# Design review: a nanobody against a polymerase beta nucleotidyltransferase domain

The starting design was a 124-residue nanobody (VHH) modeled against a polymerase beta nucleotidyltransferase domain-containing protein.

Target sequence: MDKKIVGKIQAVLKRHNVKKAALFGSFARGEEREKSDVDILIEPPDKFTLFDMAGMKTEIEASIRRQVDLVTFRSISPLLKPYITKDVKMIT

Starting binder: QVKLEESGGGLVQAGGSLRLSCAASERADGNDTTAWFRQAPGAEREFVAVIMWSGTITYYADSVKGRFTISRDNAKVTVYLQMNNLKREDTAVYFCAVIRYYETSGDTEFDYYWGQGTQVTVSS

All structures and binding effects were computed, and none was tested experimentally. Numbering is sequential along each chain and follows no antibody scheme.

The binder sat over target L79, L80, Y83 and I84, covering them with framework F37, F47 and W114, CDR2 V50 and M52, and CDR3 I99. On one side, binder T56, I57 and Y59 reached target F24, G25, D39 and D69. On the other, binder Y101, E103, F110 and Y112 lined the target stretch from R74 to L79.

## I57L and F110G

The predicted outcome of I57L with F110G was a greatly destabilized complex. Binder I57 had rested against target F24 and D39, while binder F110 had covered target S75 through P78. The candidate could not be placed reliably. Losing the ring was a plausible cause, though I57L may have contributed. The starting design remained the baseline.

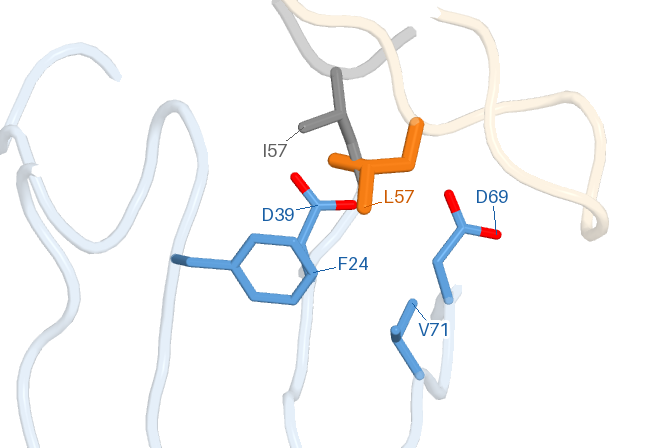
I57L beside target F24, D39, D69 and V71, with the old side chain gray, the new one orange and target residues blue. Only one of the repeated predictions is pictured each time, with dashes for its possible hydrogen bonds; the text goes by what most predictions agree on, which may be fewer bonds.

## F110W and Y112L

F110W with Y112L was worth a look because it severely impaired modeled binding. Tryptophan enlarged the ring facing target S75 through P78, and leucine removed the hydroxyl available to hydrogen-bond with target S77. No dependable pose emerged to show which mattered, and the pair was dropped.

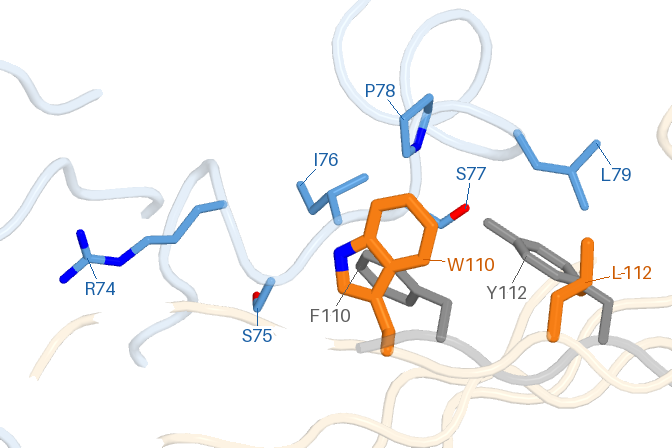
F110W and Y112L along target R74 through L79.

## I99Y and E103D

I99Y and E103D greatly weakened predicted binding. Binder I99 had nestled against target L79 and L80, and binder E103 had formed a salt bridge with target R74. Tyrosine may have crowded the leucines, and aspartate has less reach, but the candidate's position was too uncertain to confirm either idea. The baseline stood.

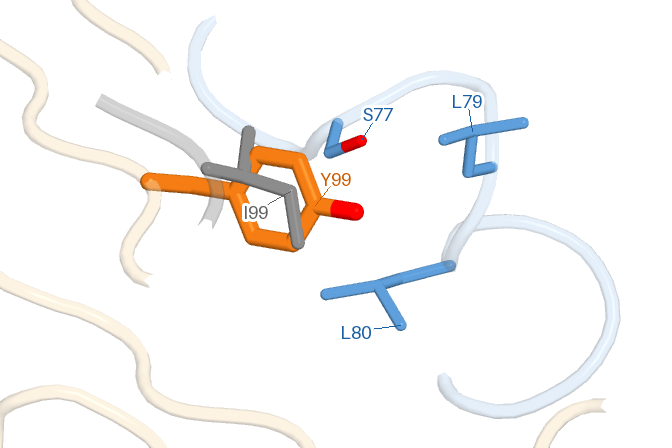
I99Y near target S77, L79 and L80.

## T56R, Y59I, Y101R and E103H

For the candidate carrying T56R, Y59I, Y101R and E103H, the computed verdict was beneficial. Binder T56 had hydrogen-bonded to target D69, whereas the longer, positively charged arginine formed salt bridges with both D37 and D69 of the target.

The other substitutions shed contacts. Binder I59 still touched target I84 but lost target F24 and the hydrogen bonds to the G25 and I84 backbones. Binder R101 only grazed target S75, and binder H103 did not replace the bridge to target R74. Elsewhere, binder T33 gained target L80, and binder F37 gained target Y83. Matching the acidic patch seemed the likeliest benefit, although T56R was not isolated. This candidate became the baseline.

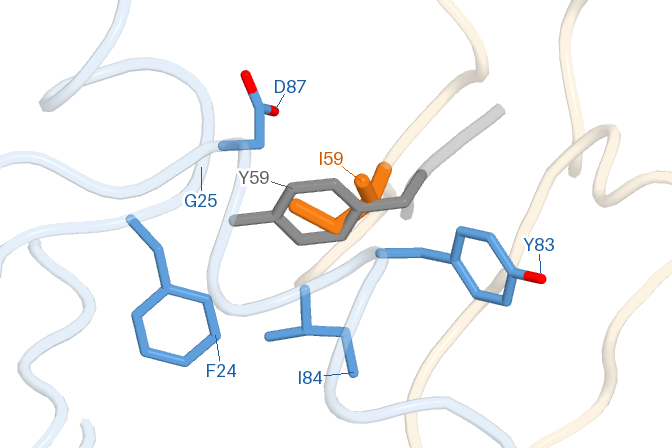
Y59I near target F24, G25, Y83, I84 and D87.

## I59P and G106A

With I59P and G106A, the complex was expected to form more readily. Proline kept the contact with target I84, while alanine gave up a backbone hydrogen bond to target R74 and merely brushed it. Binder A35 and F47 gained contact with target L80, binder V50 moved from target L80 to I84, and binder F37 lost target Y83. Both substitutions restrict backbone motion, so stiffer loops may have helped the binder seat. Both were carried into the new baseline.

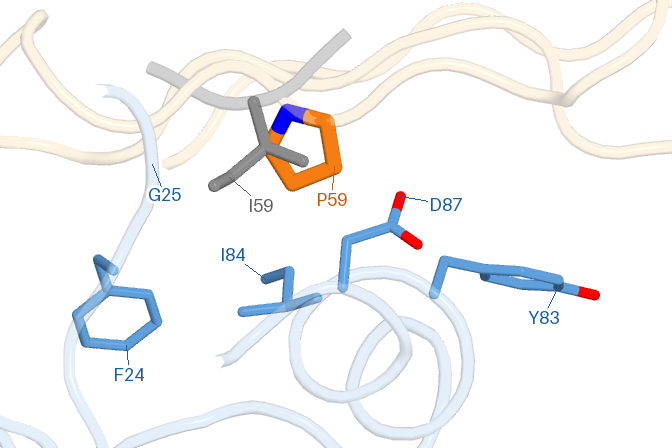
I59P near target F24, Y83 and I84.

## I99L, A106E, T108I and Y112P

The binder was modified through I99L, A106E, T108I and Y112P, and its predicted affinity fell steeply. The replaced residues had touched target R74, S75, S77, L79 and L80, and no trustworthy pose remained. Proline could not supply tyrosine's hydrogen bond to target S77 and may have distorted CDR3, but the effects were inseparable. None was kept.

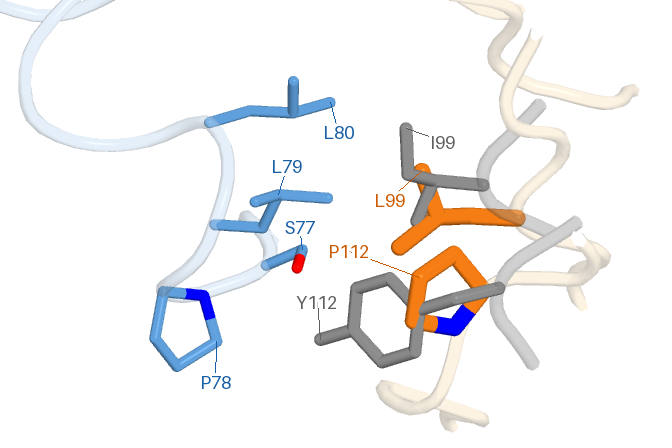
I99L and Y112P beside target S77 through L80.

## I99V, R101H, A106L and F110Y

Together, I99V, R101H, A106L and F110Y left the modeled complex far less stable. The shorter binder V99 retained target L80 but lost L79, and binder F47 and W53 lost target L80 and S75, respectively. Yet binder H101 and Y110 added hydrogen bonds to the target backbone, and binder L106 reached target P44, F48, T49 and L50. These gains apparently could not offset poorer coverage of the leucines. The baseline was retained.

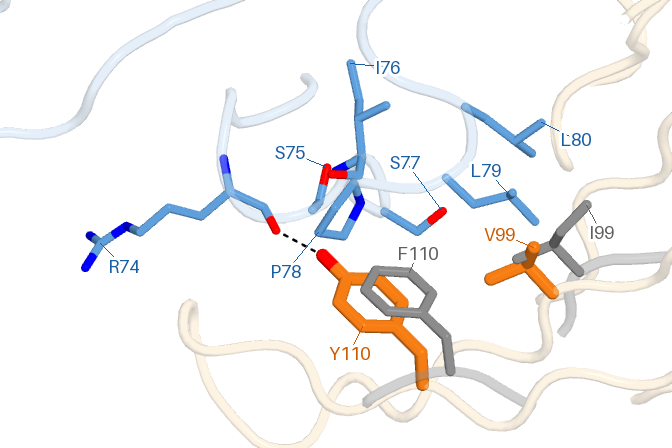
F110Y and I99V along target R74 through L80.

## R56P and F110Y

R56P with F110Y was notable for sharply impairing predicted binding. In the baseline, binder R56 bridged target D37, D39 and D69, which uncharged proline could not do. Tyrosine added a hydroxyl beside target S75 through P78. Without a reliable pose, the lost charge pairing was only a likely explanation. Neither substitution advanced.

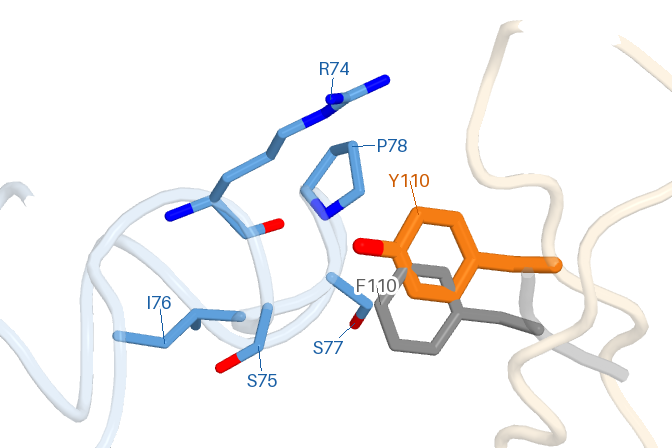
F110Y beside target R74 through P78.

## R56K and I99Y

R56K and I99Y weakened computed binding severely and were set aside. Lysine preserved the charge facing the target's aspartates, though not arginine's broad hydrogen-bonding group. As in the earlier I99Y candidate, no convincing pose emerged. That cast suspicion on tyrosine beside target L79 and L80 and left lysine's suitability open.

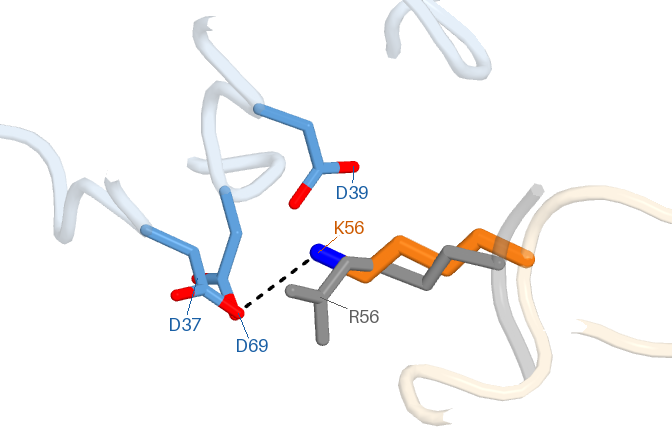
R56K near target D37, D39 and D69.

## V50W and Y112T

The modeled verdict on V50W with Y112T was strongly detrimental. Tryptophan touched target L80 as well as I84, but binder A35 and F47 lost target L80, and binder M52 moved from target I84 to F24. The bulky ring may have displaced its neighbors. Threonine lost the hydrogen bond to target S77 and scarcely reached target L79. The baseline stayed.

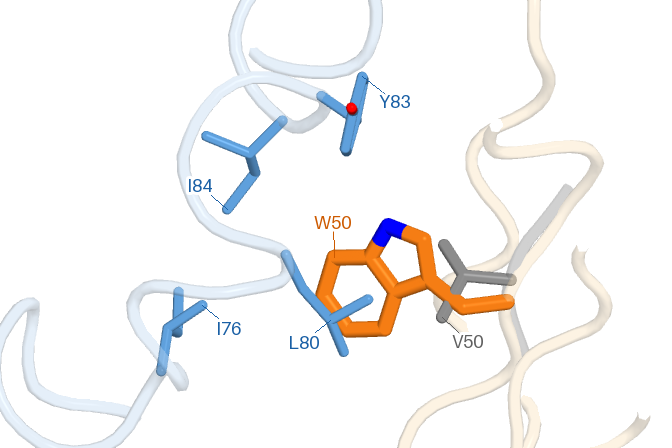
V50W among target I76, L80, Y83 and I84.

## T33S, D107Y, F110S and Y112R

After T33S, D107Y, F110S and Y112R, the complex was predicted to form far less readily. Binder S33 only skimmed target L80, and binder S110 made no consistent contact. Binder Y107 traded the salt bridge with target R74 for a backbone hydrogen bond and contact with target S77 and P78. Binder R112 kept target L79 but lost S77. The pose shifted, and binder A35, F37 and F47 all left target L80, suggesting that the disruption had spread to the core. The candidate was discarded.

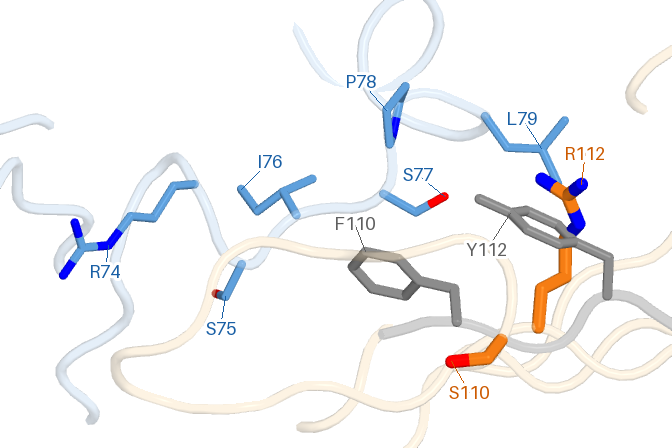
Y112R and F110S along target R74 through L79.

## P59V and Y112V

With the binder modified through P59V and Y112V, predicted affinity held roughly steady. Binder V59 kept target I84 and added D87, while binder V112 kept target L79 but lost S77. Binder V50 switched from target I84 to L80, which binder A35 lost. The hydrogen bond to target S77 thus appeared dispensable in this pairing, perhaps because valine still offered a nonpolar surface. The baseline did not change.

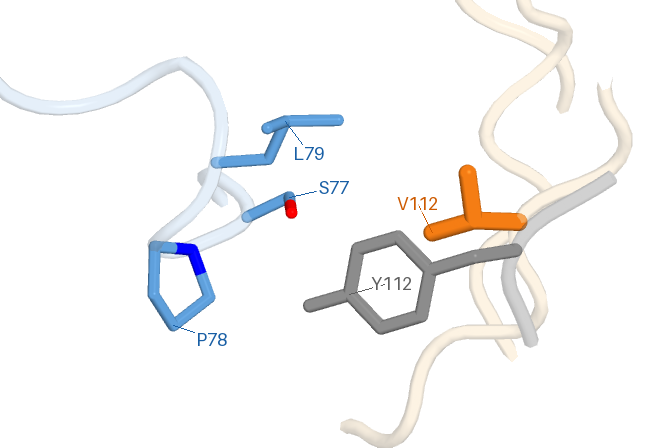
Y112V beside target S77, P78 and L79.

## T33Q, D107T, F110A and Y112G

The computed result of T33Q, D107T, F110A and Y112G was a heavily destabilized complex. The substitutions put a polar amide near target L80, removed the charge facing target R74 and stripped the rings covering target S75 through L79. Any of these could explain why the binder found no settled position. None was adopted.

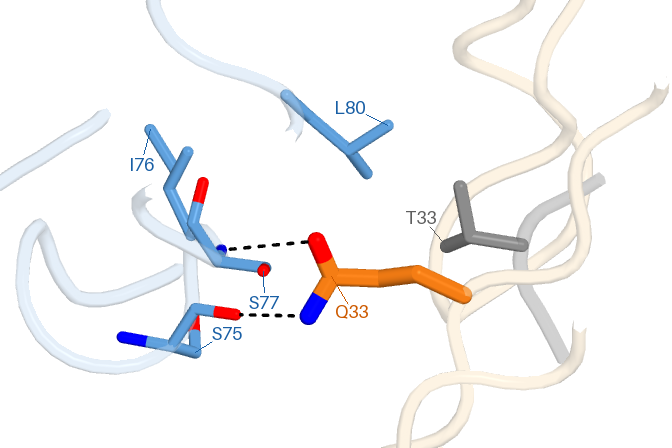
T33Q near target S75, I76, S77 and L80.

## T33M and P59Y

T33M with P59Y merited attention because it impaired predicted binding. Methionine maintained contact with target L80. Tyrosine kept target I84 and recovered target F24 and the hydrogen bond to the G25 backbone, while binder M52 also gained target F24. The contacts did not explain the decline, and the baseline held.

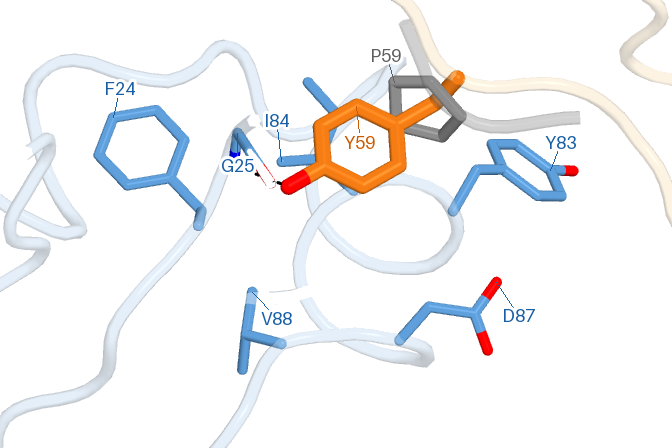
P59Y near target F24, G25, Y83 and I84.

## P59I, I99N, R101E and Y112N

P59I, I99N, R101E and Y112N greatly weakened modeled binding, leaving no credible pose. Isoleucine at binder position 59 had served in an earlier baseline, so the likelier liabilities were polar asparagines facing target L79 and L80, or the charge reversal near target S75. The candidate went no further.

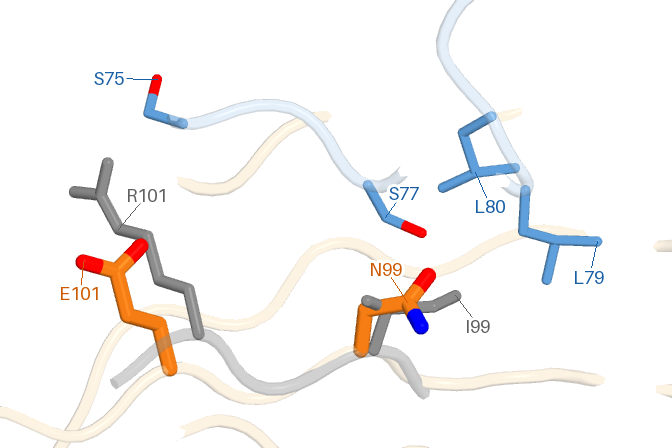
I99N and R101E near target S75, S77, L79 and L80, with the candidate laid onto the baseline's pose.

## A106D, D107H, T108Y and F110I

For A106D, D107H, T108Y and F110I, the predicted verdict was detrimental. Binder D106 made no lasting contact, and binder H107 touched target R74 without the former salt bridge. Binder Y108 kept target S75, but binder I110 reached only target S77. Despite a new hydrogen bond from binder W53 to target D69, binder T33 and V50 lost target L80 and I84, respectively. Reduced coverage and lost charge pairing plausibly outweighed the gains, and the baseline remained.

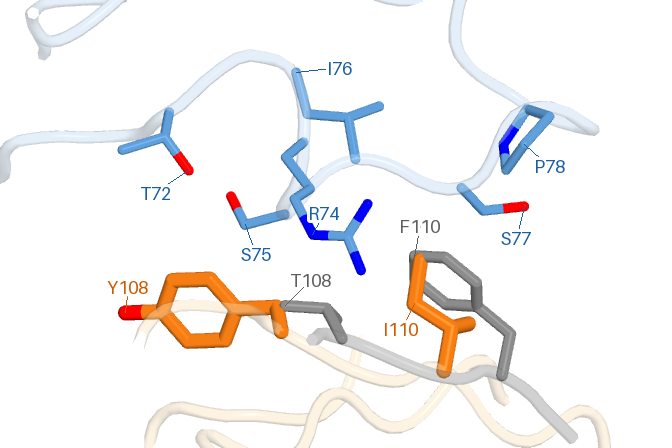
F110I and T108Y near target T72 and R74 through P78.

## P59G and Y112K

Given P59G and Y112K, the complex was expected to form much less readily. Glycine lost target I84 and only brushed Y83, while lysine held neither S77 nor L79 of the target. The binder shifted, and although its V50 and M52 gained contacts, its A35, F37 and F47 came off target L80. A looser CDR2 and a charge beside a leucine may both have contributed. Neither was retained.

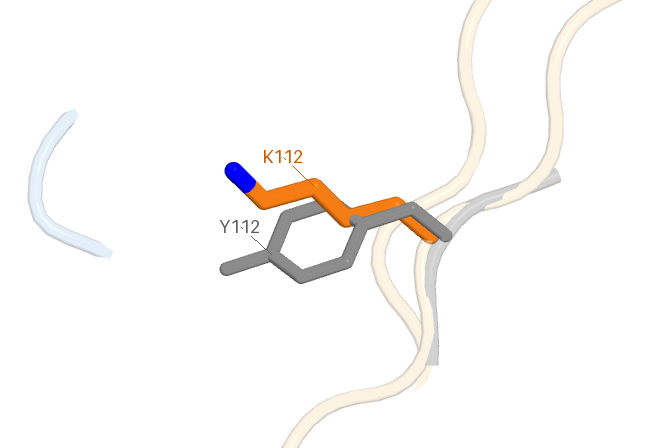
Y112K, with the old binder laid onto the new pose and no target residue close enough to be drawn.

## T56R, Y59P, Y101R, E103H and G106A combined

The best design was the baseline established by I59P and G106A. It was predicted to bind far better than the start, with moderate confidence in its modeled interface.

Final binder: QVKLEESGGGLVQAGGSLRLSCAASERADGNDTTAWFRQAPGAEREFVAVIMWSGRITPYADSVKGRFTISRDNAKVTVYLQMNNLKREDTAVYFCAVIRRYHTSADTEFDYYWGQGTQVTVSS

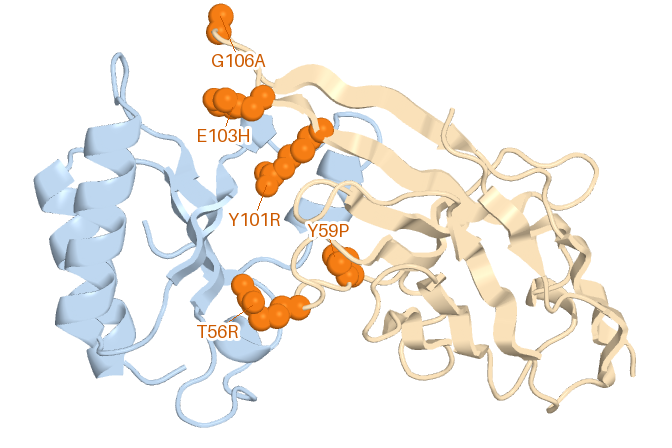
The final complex, with the target pale blue, the binder pale orange and side chains differing from the start as orange spheres.

The predictions favored a close-fitting, largely nonpolar surface over target L79, L80, Y83 and I84, supplied by binder T33, A35, F37, F47, V50, M52, P59, I99 and W114. Around it they favored complementary charges: binder R56 against target D37, D39 and D69, and binder D107, D62 and K65 against target R74, K86 and D87, respectively. Phenylalanine at binder position 110 covered target S75 through P78. Binder positions 59 and 112 accepted proline with tyrosine, or valine at both.

Every candidate that replaced binder I99 or F110 fared worse, as did those with glycine, a charge or a small polar residue at binder position 112, or tryptophan at position 50. Because substitutions always came in groups, these preferences were inferences. Overall, the models favored keeping the target's leucines covered and its acidic patch paired over adding contacts at the edges.